The surface this binder covered on KhpA, a bacterial RNA-binding protein, ran along the first helix, through a short turn and onto the neighboring beta strand. It was rich in acidic side chains, with small hydrophobic ones among them.

The target sequence was: MADQVEDIVSLVESVVVPLIDYPDEFEIVGNETDGTLLVEMRVNPEDAGKVIGRQGRVIKAIRTLARAAASRANMHVEVELLD

The starting binder, a nanobody, was: QVQLVESGGGLVQAGGSLRLSCAVSGRTSIILVMGWFRQAPGKEREFVAGISLVGGGTYVADSAKGRFTISRDNAKNSVYLQMDSLKPEDTALYYCAASQRYSLRRIHKTEGYDYWGQGTQVTVSS

Structure prediction before any mutation:
């Protein structure tokens, strides 16, 4: 299995799961195409605000970390929290 | 896109051991979870064991706890099922499965897996 996608997805999981009350409902998918990795996640609706944070500060921090990791792999990453 | 090939099945006496292998090829970078399922004649496919490639957790069905161990070879795209203390009721076709999605609530369900191998037969004689 390719380590770079696993590493980026693992980073996102490791940040998100400690923030949420319902970790068993956490889902994450990574799909890589043409050097872009789309990371999509779902959480229990009651946890969405914890992942977004005030003024989006938490999700922005997650994106910043994911982009830094992806840059090491010469990849672009987008992180989205799905409804 | 992703191909899974099981091997290591066969005929074994009760109390014996087998090790199943699942070779993963193709677009393996998207795989986050691997699992083993089994299906006996006339029964539905059931979960045996699963491993998360994110966070490293392993999960074993109650019927197999203490007897079966799932593991991964990080140097190769392979997942293994070590089956010890085999019983006749373990007789089944064993499938390797893979998922793009990491989801704890779905790891034990067939619907949680996107890719399937063709299976390897395990037959445990009494």

Residues are numbered sequentially along each chain, not by an antibody scheme. All structures and outcomes here came from computational prediction, and none was measured.

At the start, the binder's CDR1 and CDR2 loops lay mainly against the helix, while CDR3 followed the strand around target Glu27 and Ile28.

## Round 1: Arg101 to Met

It seemed that Arg101 to Met, in the binder's CDR3, was highly favorable to predicted binding. The arginine had packed against target Val29, whereas methionine lay against Glu27. Elsewhere, binder Arg27 lost its hydrogen bonds to target Asn31 and the Glu32 backbone. The arginine at 101 had formed no salt bridge, so a flexible, uncharged chain may have suited this spot better, though the contacts hardly explained so large a gain. Met101 was carried forward.

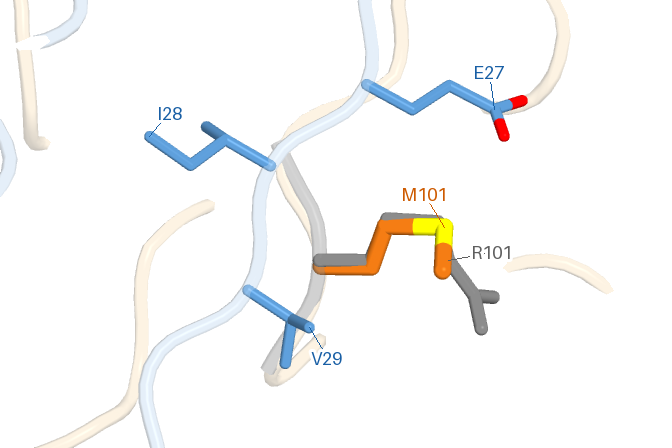
Arg101 to Met beside target Glu27, Ile28 and Val29, with the old side chain in gray, the new one in orange and the target's residues in blue. Here and below, any dashes link polar atoms that lie close in one sampled model; only those that persist from model to model count as bonds in the text.

## Round 2: Ile30 to Asn and Gly55 to Asn

With Ile30 to Asn in CDR1 and Gly55 to Asn in CDR2, the binder was expected to outbind the best design so far. Ile30 had rested on target Val5, Gly30 and Asn31; asparagine instead hydrogen-bonded to the Glu32 backbone. Gly55 had only grazed target Ser10, while Asn55 hydrogen-bonded to Glu13, and the backbone of binder Val54 gained a hydrogen bond to Ser10. Both amides found polar partners, but the credit could not be divided between them. Both were kept.

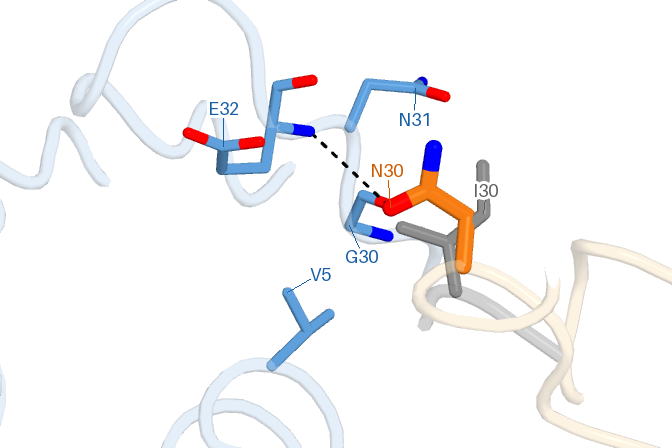
Ile30 to Asn, with target Val5, Gly30, Asn31 and Glu32.

## Round 3: Arg105 to Phe

The variant with Arg105 to Phe in CDR3 had a predicted affinity far below that of the best design so far. Arginine had packed against target Glu25, and phenylalanine only brushed Asp24 and Glu27. Taking a positive charge away from this acidic cluster probably accounted for the loss. Arg105 stayed.

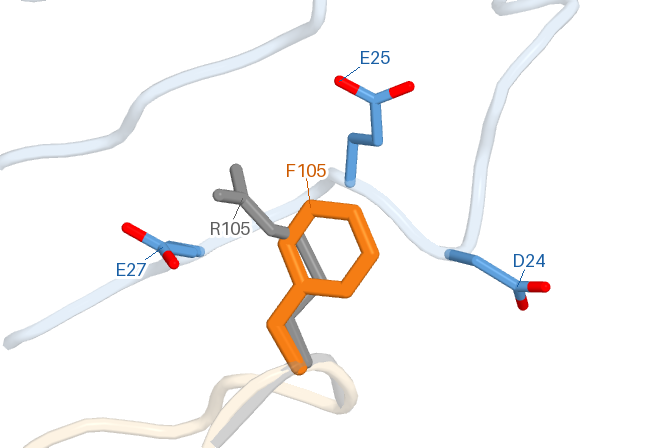
Arg105 to Phe, with target Asp24, Glu25 and Glu27.

## Round 4: Asn30 to Ser and Ile31 to Lys

For Asn30 to Ser together with Ile31 to Lys, both in CDR1, the modelled binding was much worse. The shorter serine hydrogen-bonded to the backbone of target Gly30 instead of Glu32. Ile31 had made only glancing contact with target Glu6, and lysine merely skimmed Met1 and Glu6, forming no salt bridge. Either replacement could have been responsible, and neither was kept.

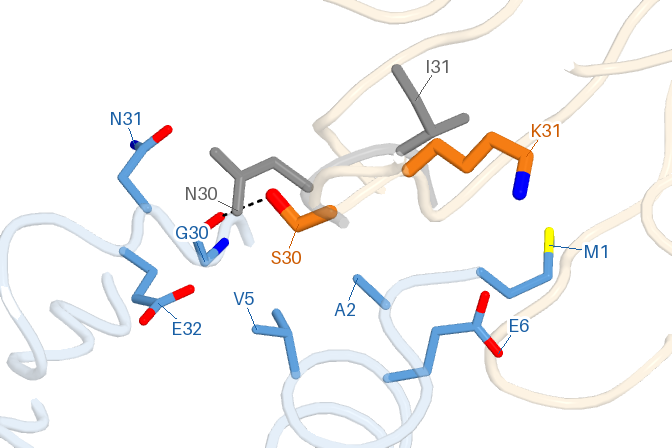
Asn30 to Ser and Ile31 to Lys, with target Met1, Ala2, Val5, Glu6, Gly30, Asn31 and Glu32.

## Round 5: Ser29 to Asp

If Ser29 in CDR1 became Asp, the binder was predicted to bind far more weakly. Serine had lightly touched target Val5, and the variant could not be placed reliably on the target. A carboxylate near target Asp3 and Glu32 might have been repelled, but that remained a guess. Ser29 was retained.

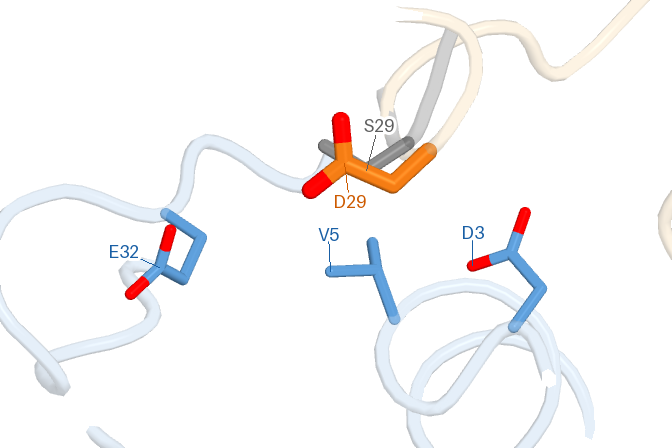
Ser29 to Asp, laid onto the earlier design's pose, with target Asp3, Val5 and Glu32.

## Round 6: Arg105 to Tyr

Arg105 to Tyr appeared strongly unfavorable to computed binding. Tyrosine packed against target Glu25, just as arginine had, so keeping that contact was not enough. Both aromatic replacements lacked the positive charge, which suggested that attraction to the acidic turn mattered here. The arginine remained.

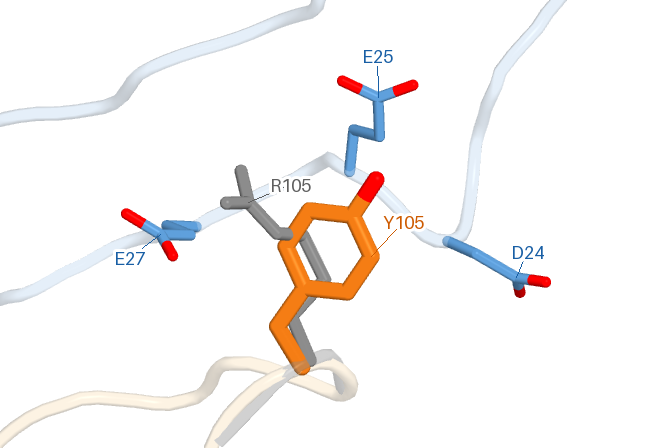
Arg105 to Tyr, with target Asp24, Glu25 and Glu27.

## Round 7: Tyr102 to Asn

As long as it carried Tyr102 to Asn in CDR3, the binder was expected to fall far short of the best design so far. Tyrosine had packed against target Phe26 and Ile28, and its backbone had hydrogen-bonded to that of Ile28. With asparagine, no dependable binding arrangement emerged. A small polar group probably could not replace the ring against these hydrophobic residues. Tyr102 stayed.

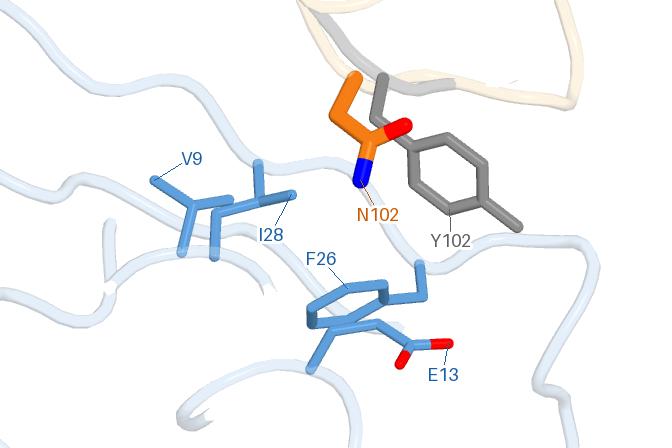
Tyr102 to Asn, laid onto the earlier design's pose, with target Val9, Glu13, Phe26 and Ile28.

## Round 8: Asn30 to Leu and Asn55 to Gly

Combining Asn30 to Leu with Asn55 to Gly lowered the predicted affinity sharply. Leucine packed on target Val5 but gave up the hydrogen bond to the Glu32 backbone. Glycine lost the bond to target Glu13 and scarcely reached Ser10. Binder Val54 also lost its backbone bond to Ser10, and binder Leu32 its packing on target Val29. This roughly reversed round 2, again without separating the positions. Both asparagines were retained.

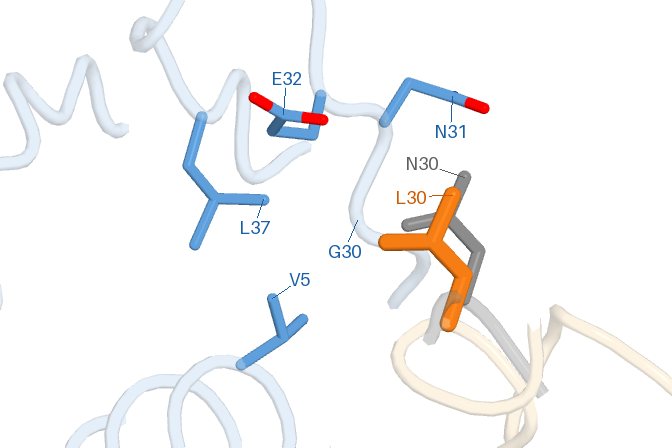
Asn30 to Leu, with target Val5, Gly30, Asn31, Glu32 and Leu37.

## Round 9: Leu104 to Tyr

For Leu104 to Tyr in CDR3, the computed interface was much poorer than that of the best design so far. Both side chains packed against target Asp24, so the contacts did not explain the drop. The broad, rigid ring may have been harder to accommodate. Leu104 stayed.

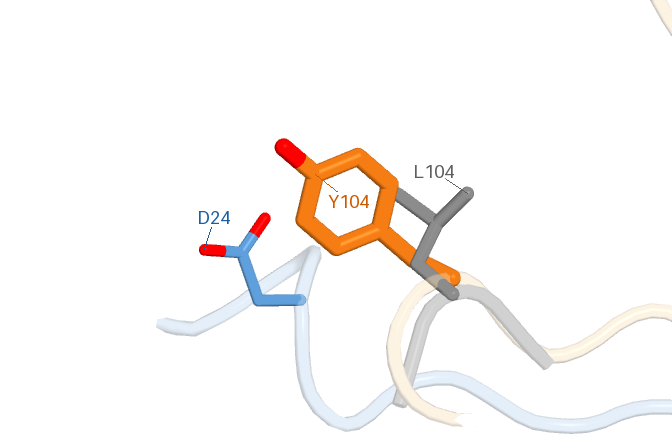
Leu104 to Tyr, with target Asp24.

## Round 10: Tyr102 to Ile

If Tyr102 became Ile, the binder was predicted to bind much worse. Isoleucine kept the backbone hydrogen bond and the packing with target Ile28, but no longer reached Phe26. In CDR2, Val54 lost its contacts with target Ser10 and Glu13, and Asn55 its bond to Glu13. Hydrophobicity alone evidently fell short, and the large ring may also have helped seat the neighboring loop. Tyrosine was kept.

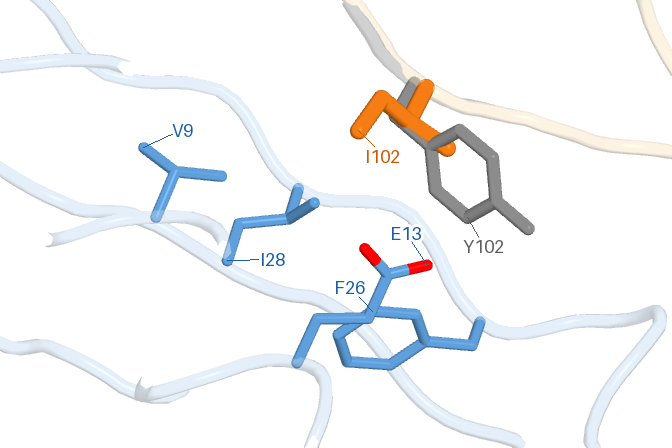
Tyr102 to Ile, with target Val9, Glu13, Phe26 and Ile28.

## Round 11: Leu104 to Arg

Leu104 to Arg seemed inconsequential for predicted binding. Arginine preserved leucine's packing on target Asp24 and added a salt bridge to it. Such a pair can gain little when both charges must shed water to form it. The flexible chain was apparently tolerated where tyrosine's ring was not, but with no clear gain, Leu104 remained.

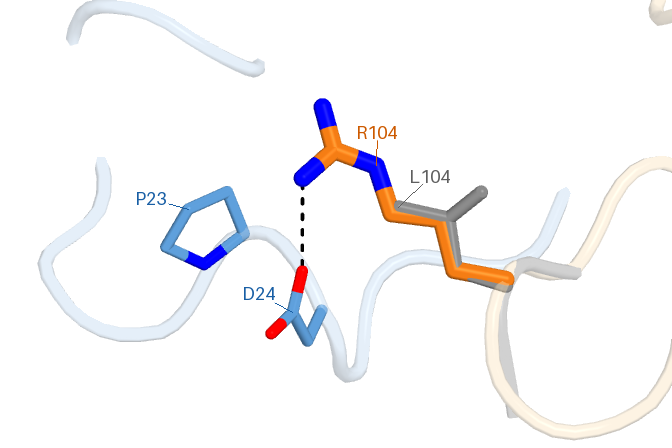
Leu104 to Arg, with target Pro23 and Asp24.

## Round 12: Asn55 to Ser

With Asn55 to Ser, the binder was expected to underperform the best design so far by a wide margin. The hydrogen bond to target Glu13 vanished, and serine held no lasting contact, although binder Tyr102 now packed on Glu13. This replacement isolated position 55 and suggested that the amide's reach mattered, since serine, like glycine, failed to make that bond. Asn55 stayed.

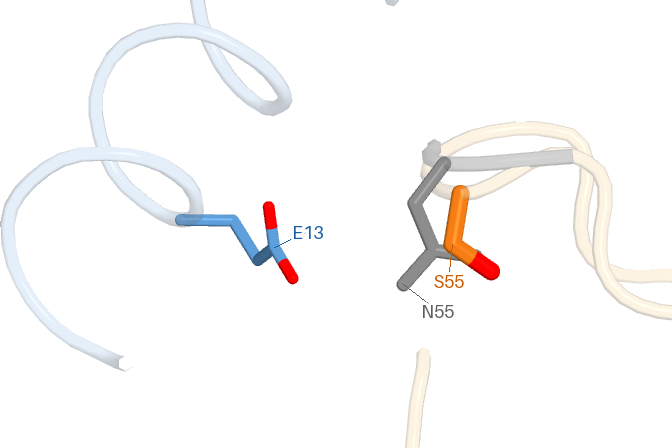
Asn55 to Ser, with target Glu13.

## Round 13: Met101 to Gly

The Met101 to Gly variant showed a steep fall in modelled affinity. Methionine had packed against target Glu27, and with glycine the binder's placement became uncertain. Removing the side chain probably cost packing and loosened CDR3, which implied that the gain in round 1 involved more than shedding arginine. Met101 was retained.

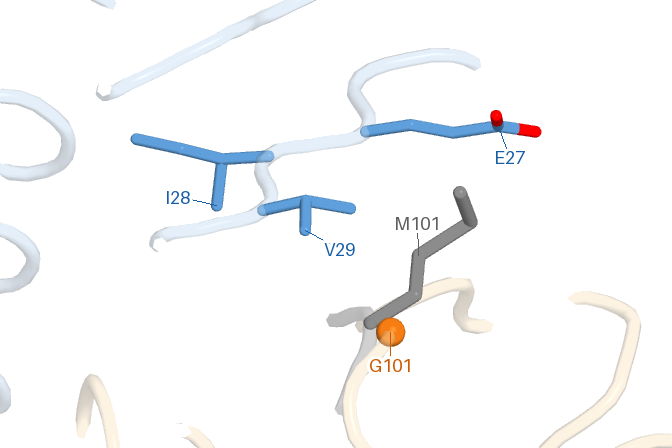
Met101 to Gly, with target Glu27, Ile28 and Val29.

## Round 14: Ser29 to Trp

For Ser29 to Trp, predicted binding was far worse than for the best design so far. Tryptophan exchanged serine's light touch on target Val5 for packing on Met1 and Ala2, so more contact did not help. Together with the aspartate result, this hinted that the position favored a small, neutral residue. Serine stayed.

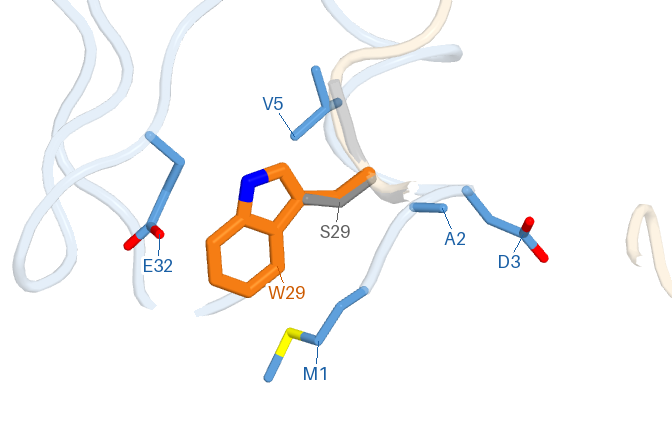
Ser29 to Trp, with target Met1, Ala2, Asp3, Val5 and Glu32.

## Round 15: Leu53 to Phe

If Leu53 in CDR2 became Phe, the binder was predicted to bind better. Leucine had hardly reached target Glu6, whereas the ring packed against it. Binder Lys76, in the framework, also gained packing on target Asp3 and salt bridges to Asp3 and Glu6. The larger side chain may have filled a gap and settled the framework against the helix. Phe53 was carried forward.

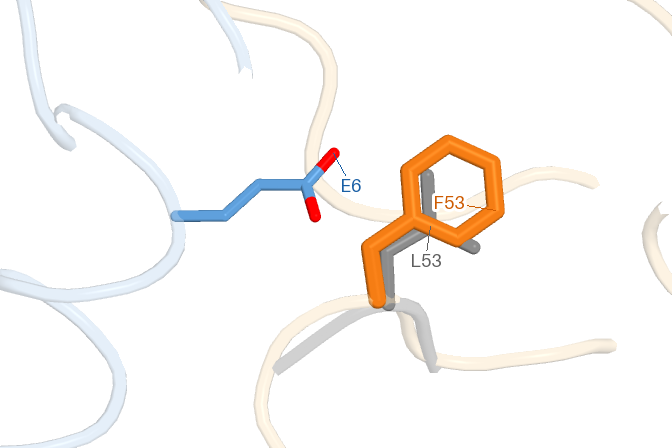
Leu53 to Phe, with target Glu6.

## Round 16: Ser29 to Thr and Ser103 to Arg

Ser29 to Thr in CDR1, paired with Ser103 to Arg in CDR3, appeared very unfavorable to computed binding. Ser29 had by now packed on target Ala2, and Ser103 had both packed against and hydrogen-bonded to Glu27. The variant yielded no trustworthy arrangement on the target. Either larger residue might have crowded its site, but the cause could not be assigned. Both serines remained.

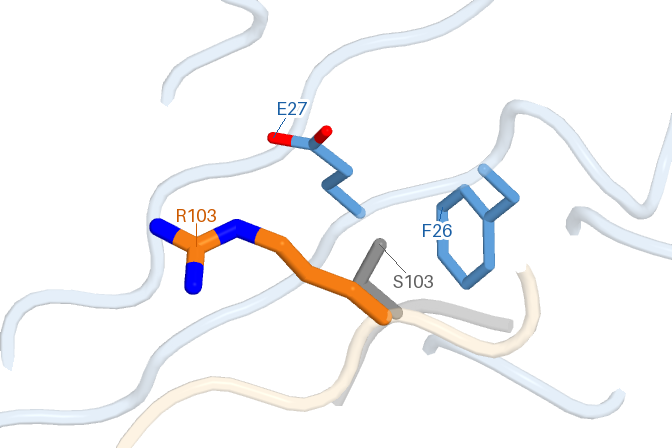
Ser103 to Arg, with target Phe26 and Glu27.

## Round 17: Leu32 to Met

With Leu32 to Met in CDR1, the binder was expected to track the best design so far closely. Leucine had packed on target Val9 and Val29, and methionine kept only Val9, while binder Arg105 lost a salt bridge to target Glu25. A similarly sized hydrophobic chain apparently sufficed, and that particular bridge seemed dispensable. Leu32 was kept.

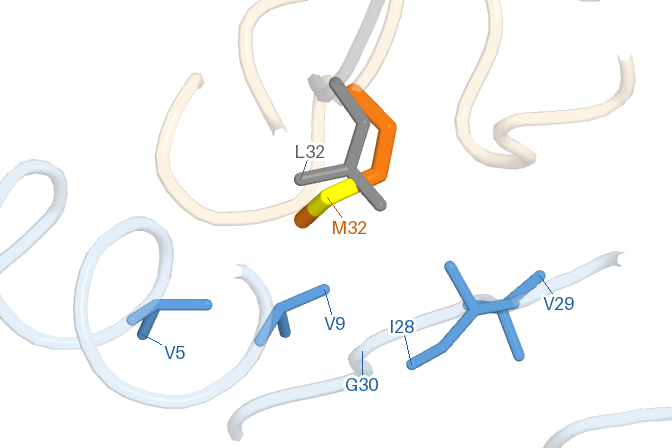
Leu32 to Met, with target Val5, Val9, Ile28, Val29 and Gly30.

## What the target favored

The best design overall came from round 15 and carried Ile30 to Asn, Leu53 to Phe, Gly55 to Asn and Arg101 to Met. Its interface was modelled with confidence, and its predicted binding was far better than at the start.

Its sequence was: QVQLVESGGGLVQAGGSLRLSCAVSGRTSNILVMGWFRQAPGKEREFVAGISFVNGGTYVADSAKGRFTISRDNAKNSVYLQMDSLKPEDTALYYCAASQMYSLRRIHKTEGYDYWGQGTQVTVSS

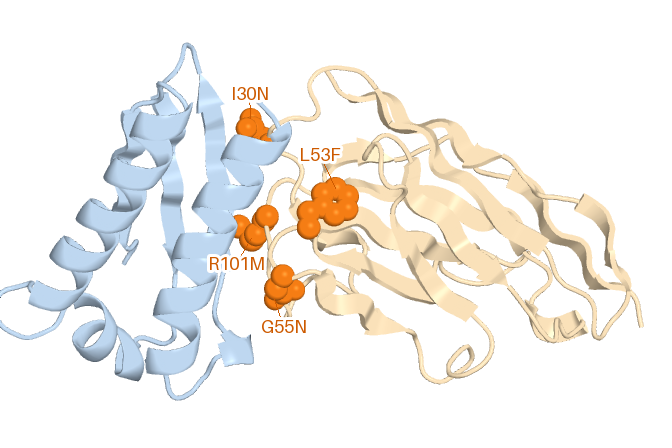
The whole final complex, with the target in pale blue, the binder in pale orange and the side chains that differ from the start as orange spheres.

Along the target's strand, the predictions favored a large aromatic at binder position 102, covering Phe26 and Ile28 and pairing with the Ile28 backbone. Beside it they favored methionine at 101, against target Glu27 and Val29, and arginine at 105, by Asp24 and Glu25. Binder Ser103 and Asn30 supplied hydrogen bonds to target Glu27 and to Asn31 and Glu32, respectively, though neither was tested alone.

Along the helix, they favored phenylalanine at 53 against target Glu6, asparagine at 55 reaching Glu13, and a medium-sized hydrophobic residue at 32 on Val9. Binder Val54 lay against target Val9, Ser10 and Glu13, while framework Arg72 paired with Glu6 and Lys76 with both Asp3 and Glu6.

The predictions argued against bulk or negative charge at binder position 29, aromatics at 104 and 105, and smaller side chains at 55, 101 and 102. Acidic as this surface was, added positive charge brought no predicted gain in itself; the modelled improvements went with closer packing and well-placed hydrogen bonds.